Designing a minibinder against a PadR N-terminal domain-containing protein

The target was the transcription regulator PadR N-terminal domain-containing protein.

Target sequence: MKASSASALEFSLLGLLRHQAQSGYDLRRTFATTPMRHFSDSPGSIYPALRRMKARRWLNASGANGNARKRQEFAVTSAGKRALVQWLRQSVTREDVIWRLDQIMLRFAFLDGNVDRSVTHRFLDQFELELAAYLRELREHDKAFGPELRSSTGYLAFKSGIESYQTHLLWARQTRKQFQEAIP

Starting binder: SERRSERRRELRELLDEFLEVLPRVNVGSPNFQVAFGIFAAVLVALEHGATEEELEALRRFLEDLLRDLR

Every structure and change in binding described here was computed, and none was observed experimentally.

Step 1. Think of N to D at position 26, I to F at 38 and L to V at 58 as a predicted downgrade from the template, the best design so far, which here was the starting binder. The variant could not be placed reliably on the target. Binder N26 had hydrogen-bonded to target H38 and D102, so an aspartate there may have been repelled by D102. Binder I38 and L58 had both rested on target F145.

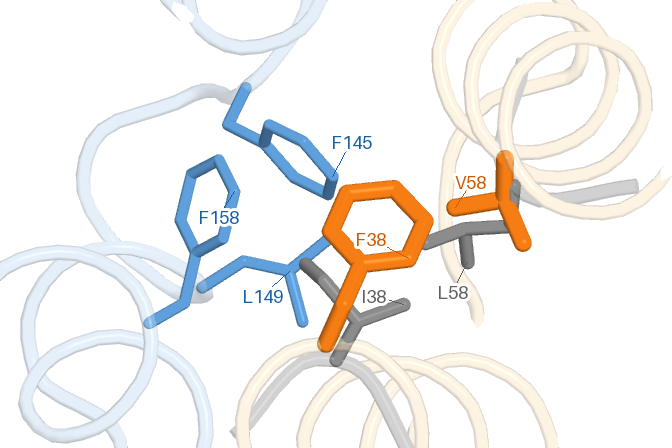
Binder I to F at 38 and L to V at 58 near target F145, L149 and F158, with old side chains gray, new ones orange and target residues blue. Here and below, any dashes link polar atoms that lie close in one sampled model; a bond that most other predictions lack is treated as absent in the text.

Step 2. With Q to N at position 33, L to Y at 58, F to R at 61 and D to Y at 68, the binder was predicted to hold the target less firmly, and its pose was uncertain. Binder F61 had lain against target L138, H141, F145 and F158, a largely nonpolar surface that may not suit a charge. Tyrosine also could not keep binder D68's salt bridge to target R94.

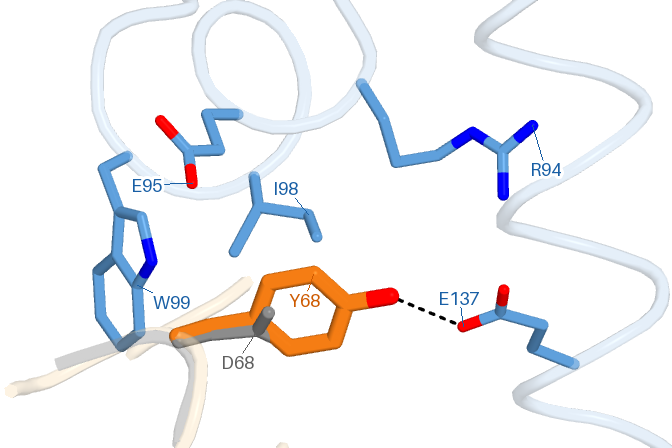
Binder D to Y at 68 beside target R94, E95, I98, W99 and E137.

Step 3. As long as G to T at position 37, A to P at 41, A to R at 57 and D to F at 68 were included, the binder was expected to underperform the template. No dependable pose emerged. Binder G37 and A41 sat in helix 2, just brushing target G154 and Y155. Threonine may have crowded that approach, and proline tends to disrupt a helix.

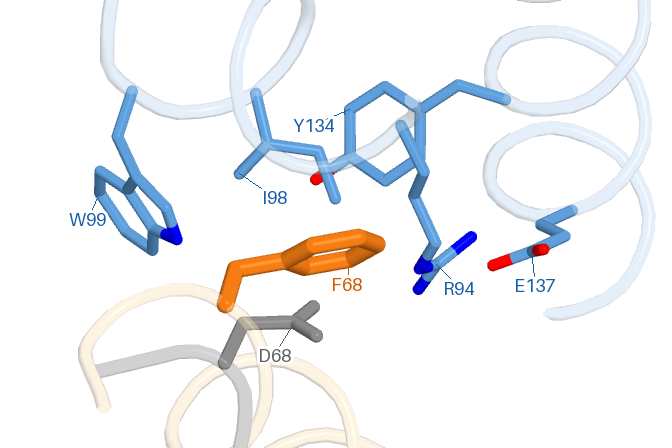
Binder D to F at 68, overlaid on the earlier design's pose, near target R94, I98 and W99.

Step 4. We evaluated V to T at position 25, V to L at 34 and D to I at 68, which hurt predicted binding and left the pose unresolved. Binder V25 had touched target W99, and threonine made that position more polar. Binder V34 had fitted against target L138, F158 and G161, where leucine may have been too long.

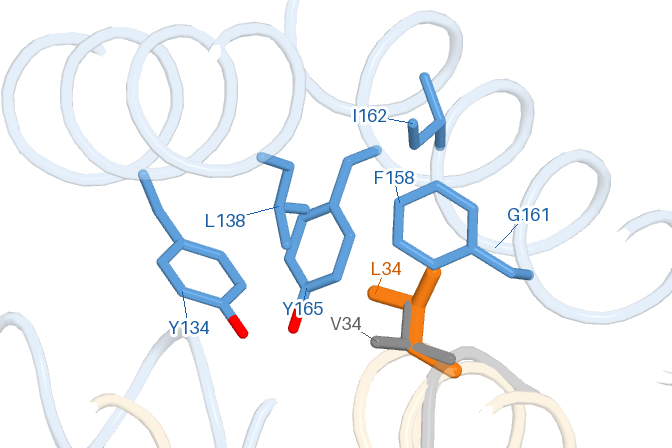
Binder V to L at 34 among target L138, F158, G161 and Y165.

Step 5. N to K at position 26, V to R at 34, I to N at 38 and A to T at 45 amounted to a predicted downgrade, again without a trustworthy pose. Binder V34 and I38 had shared target F158, while A45 met target L149. Putting charged or polar groups against these greasy surfaces was a plausible cost. The starting binder remained the template.

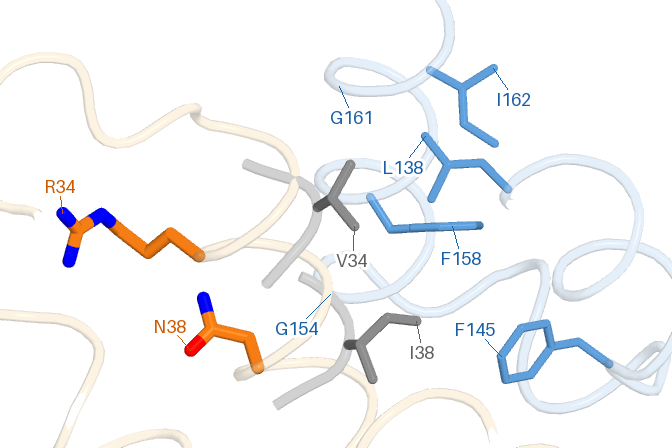
Binder V to R at 34 and I to N at 38, overlaid on the earlier design's pose, near target L138, F145 and F158.

Step 6. With N to F at position 31 and Q to L at 33, the modelled binder held the target more firmly and became the template. Binder F31 kept its packing on target I98, W99 and Y134, trading a hydrogen bond to Y134 for a backbone-mediated one to Y165. Binder L33 lay on target S160 and G161, without the glutamine's bond to S160. Added nonpolar surface may have outweighed the loss of contacts from binder V25, D68 and L69 to target W99.

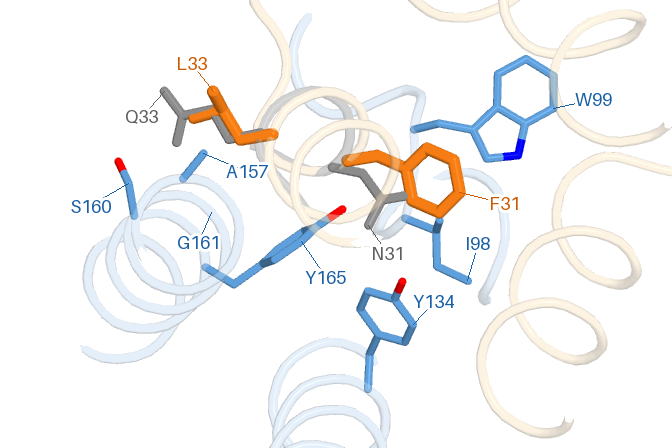
Binder N to F at 31 and Q to L at 33 near target I98, W99, Y134, S160 and G161.

Step 7. Carrying L to K at position 33, I to F at 38 and F to S at 61, the binder was expected to outbind the template, and all three were kept. Binder K33 still lay across target S160 and G161 but also hydrogen-bonded to S164. Binder F38 covered target F145 and F158, while S61 gave up the phenylalanine's broad packing and hydrogen-bonded to target H141. Since F38 had also appeared in step 1, it may have needed the room freed at 61, though no variant tested that alone.

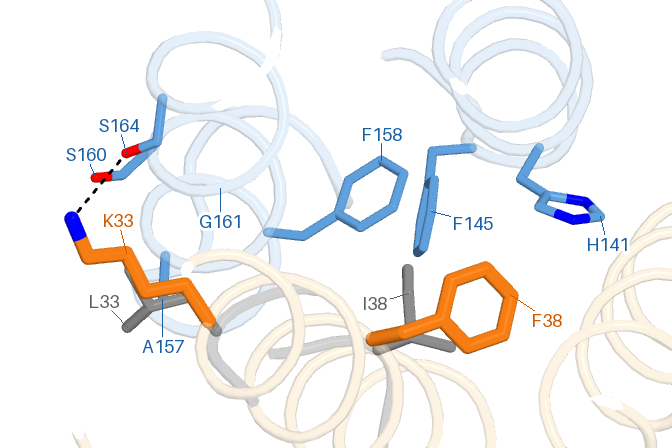
Binder L to K at 33 and I to F at 38 near target F145, F158, S160, G161 and S164.

Step 8. We evaluated A to R at position 57, D to R at 68 and R to Q at 70, which neither helped nor hurt predicted binding, so the template stood. Binder D68 had paired with target R94 while sitting close to E137. Arginine reversed this, bridging to target E95 and E137 while facing R94, so the charge effects may have cancelled. Binder position 57 stayed on target A144, and 70 made no lasting contact.

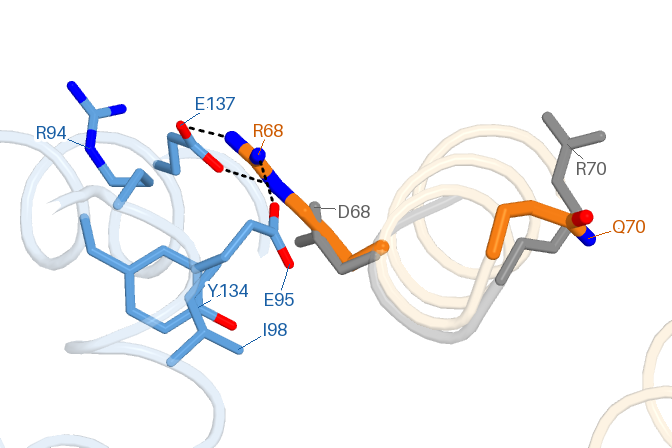
Binder D to R at 68 and R to Q at 70, with target R94, E95 and E137.

Step 9. Think of V to L at position 25, F to A at 31, D to R at 68 and L to M at 69 as a predicted upgrade, which gave the next template. Binder L25 and M69 kept their predecessors' contact with target W99. Binder A31 lost the ring's packing on target I98 and Y134 but met W99 and made a backbone-mediated bond to Y165. Binder R68 paired as in the neutral step 8, so a better fit around target W99 was the likelier explanation.

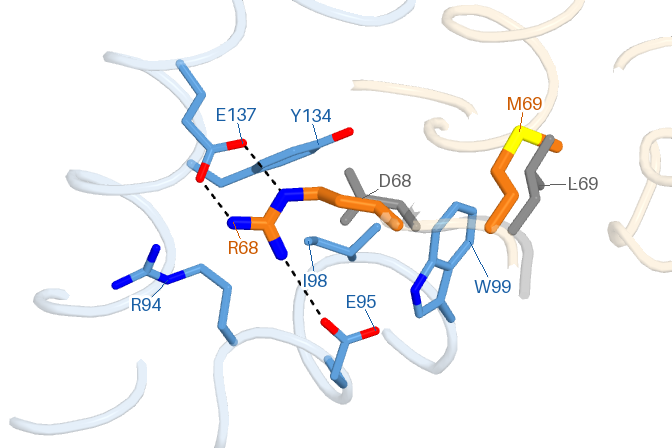
Binder D to R at 68 and L to M at 69 near target R94, E95, I98, W99 and E137.

Step 10. With N to D at position 26, F to L at 38 and E to D at 54, the computed hold on the target weakened, and the changes were dropped. Binder D26 lost the hydrogen bond to target H38 and put a negative charge beside D102. Binder L38 reached target F145 but no longer F158. Either could have been costly, whereas position 54 only grazed the target before and after.

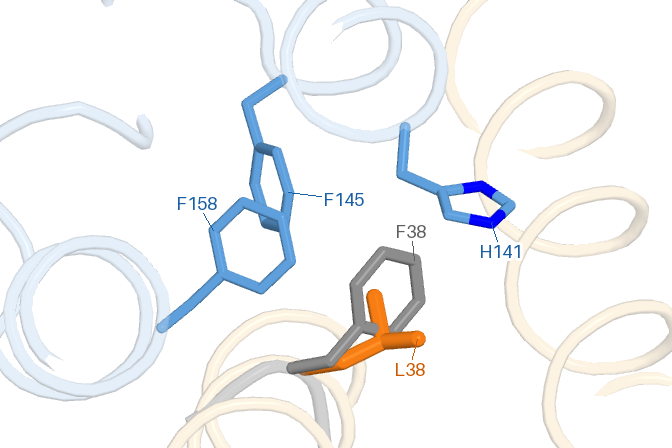
Binder F to L at 38 beside target H141, F145 and F158.

Step 11. With N to P at position 26, A to R at 57, R to L at 59 and L to Y at 65 included, the binder was expected to track the template closely, and it did not replace it. Binder P26 gave up the bond to target H38, suggesting that this bond was dispensable or compensated. Binder R57 and Y65 kept the existing contacts with target A144 and H141, respectively, and position 59 stayed out of the interface.

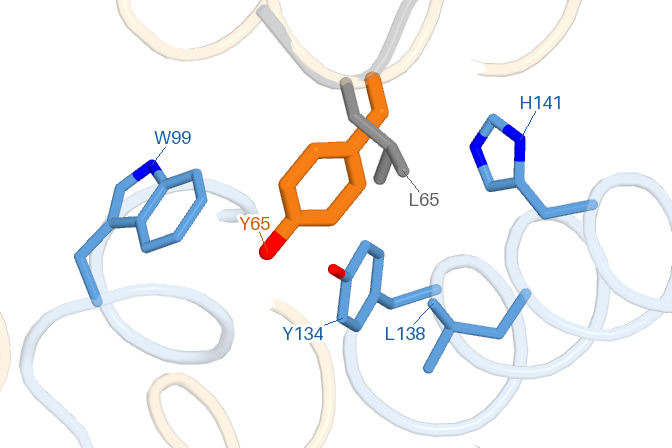
Binder L to Y at 65 near target Y134, L138 and H141.

Step 12. We evaluated K to V at position 33 and E to N at 54, which hurt predicted binding badly and were discarded. Binder V33 touched target A157 and G161 but lost the hydrogen bond to S164. Valine is short, branched and less comfortable in a helix, so it was the likelier culprit. Binder N54 gained a hydrogen bond to target E148, which did not rescue the design.

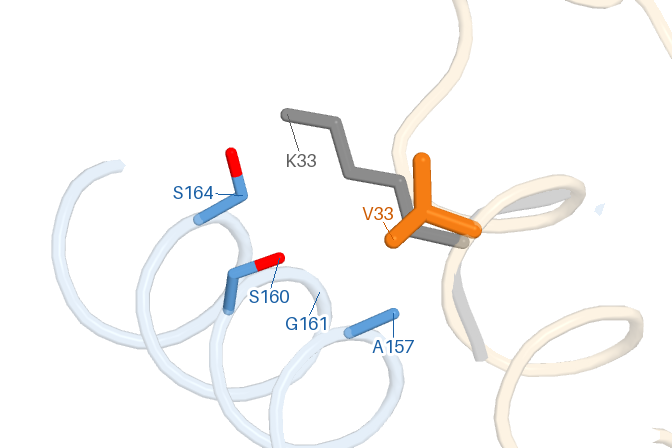
Binder K to V at 33 facing target A157, S160, G161 and S164.

Step 13. V to I at position 21, H to R at 48, A to R at 57 and L to Y at 65 amounted to a predicted upgrade and were carried forward. Two previously uninvolved positions engaged: binder I21 reached target W99, and R48 hydrogen-bonded to the backbone of target E148. Binder R24 also settled on W99. Binder Y65 stayed on target H141, and R57 only skimmed A144. Those last two changes had been in the neutral step 11, which pointed to 21 and 48 without separating them.

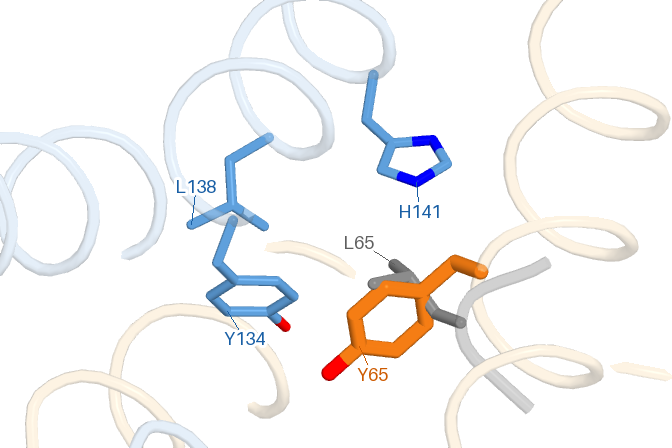
Binder L to Y at 65 with target Y134, L138 and H141.

Step 14. With A to L at position 41, A to D at 45 and M to F at 69, the binder was predicted to hold the target far less firmly, so the template stayed. Binder L41 added contact with target L149, but binder V44 came away from target L149 and S152, as though the larger side chain had wedged the helix outward. Binder D45 pressed a charge against the nonpolar target L149. Binder F69 kept the methionine's contacts with target I98 and W99.

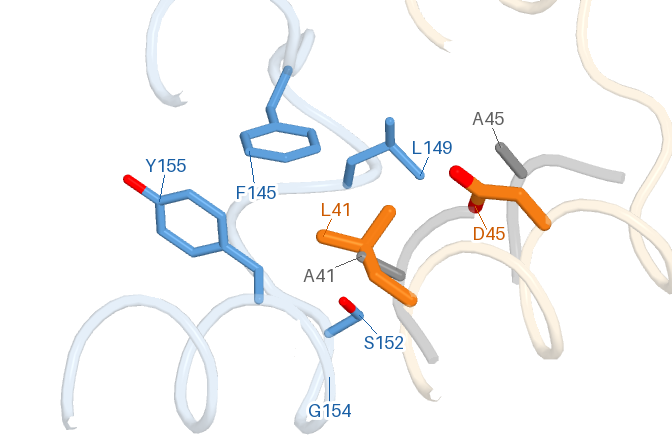
Binder A to L at 41 and A to D at 45 near target F145, L149, G154 and Y155.

Step 15. As long as V to E at position 44, A to I at 50 and E to S at 54 were included, the binder was expected to outbind the template, which it replaced. Binder E44 exchanged packing on target L149 and S152 for a hydrogen bond to S152, while I50 took up contact with L149 from the loop. Each target residue thus had a chemically suitable partner. Binder S54 lay just at target E148, where removing an acid may also have helped.

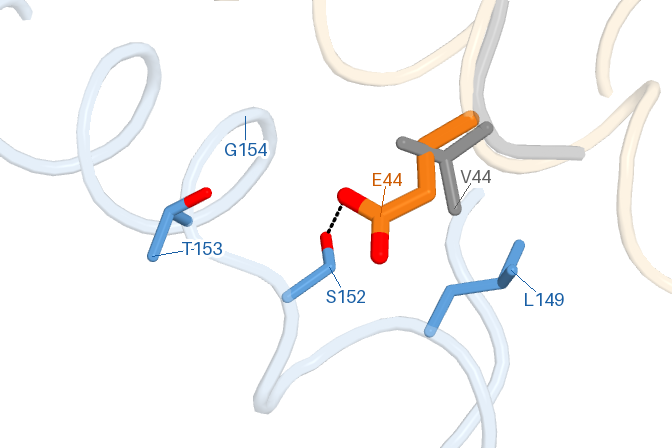
Binder V to E at 44 beside target L149 and S152.

Step 16. We evaluated N to K at position 26, F to L at 36 and F to R at 38, which hurt predicted binding and were not kept. Binder K26 formed a salt bridge to target D102, and position 36 stayed clear of the target. Binder R38 retained target H141 and F158 but lost F145, while binder I50 and Y65 lost their packing too. Replacing a ring with a charge in this aromatic patch probably outweighed the new bridge.

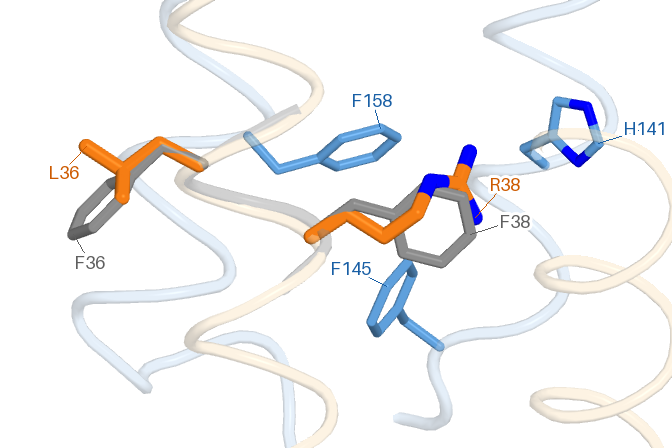
Binder F to R at 38 and F to L at 36, with target H141, F145 and F158.

Step 17. Think of K to D at position 33, A to V at 41, R to Q at 57 and R to Q at 68 as a predicted downgrade, leaving the template unchanged. Binder D33 lost the bond to target S164 and scarcely met G161. Binder V41 added contact with target L149, as leucine had, and Q57 still only skimmed target A144. Binder Q68 swapped its salt bridge to target E137 for hydrogen bonds to R94 and H141. Binder N26, P30 and V34 all lost contacts, suggesting that the start of helix 2 had loosened.

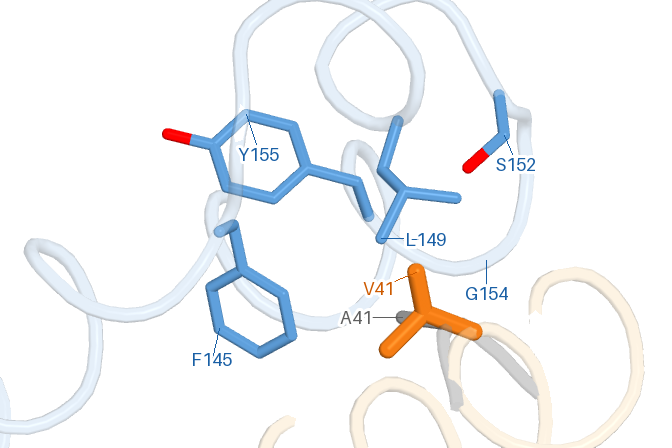
Binder A to V at 41 near target F145, L149, G154 and Y155.

Step 18. With K to F at position 33, E to L at 44 and M to Q at 69, the modelled hold on the target was far weaker, and the changes were discarded. Binder F33 and L44 lost the hydrogen bonds to target S164 and S152, respectively, and offered little packing in return. Binder Q69 kept target W99 but lost I98. The start of helix 2 shed the same contacts as in step 17.

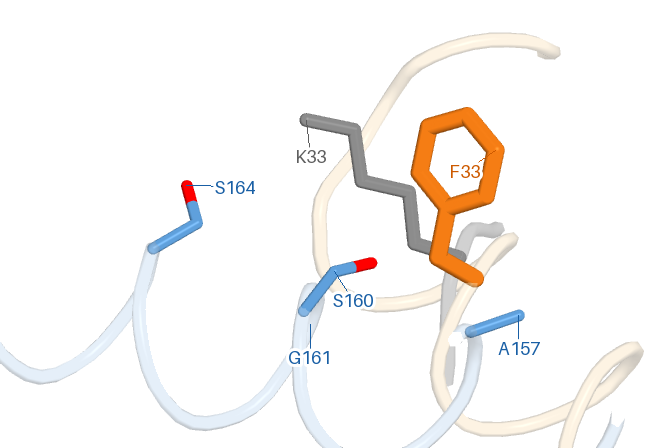
Binder K to F at 33 facing target A157, S160, G161 and S164.

The best design came from step 15. It had a confidently modelled interface and was predicted to bind far better than the starting binder.

Final binder: SERRSERRRELRELLDEFLEILPRLNVGSPAFKVAFGFFAAVLEALERGITEESLERLRRSLEDYLRRMR

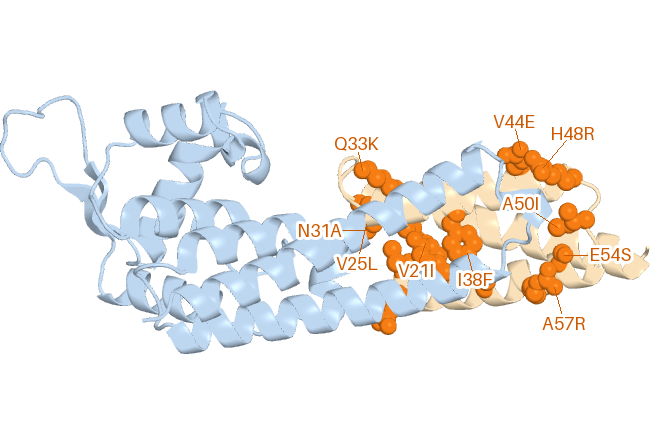
The final complex, with the target pale blue, the binder pale orange and side chains that differ from the start as orange spheres.

Because changes always came in groups, the preferences at single positions remained inferences. The predictions favored a nonpolar core along binder helix 2: P30 against target L101 and Y165, V34 against L138, F158 and G161, and F38 against F145 and F158, accompanied by a small S61 bonding to target H141. They favored alanines at binder 41 and 45, close to target G154 and L149, and nonpolar side chains at binder 25 and 69 around target W99.

At the edges, the predictions favored polar groups with enough reach: binder K33 to target S164, E44 to S152 and R48 to the E148 backbone, with I50 covering L149. Binder 68 tolerated either charge between target R94 and E137. The things to avoid were charges at binder 34, 38 or 45, extra bulk at 41, an acid at 26 beside target D102, and replacing K33 with a short or aromatic side chain.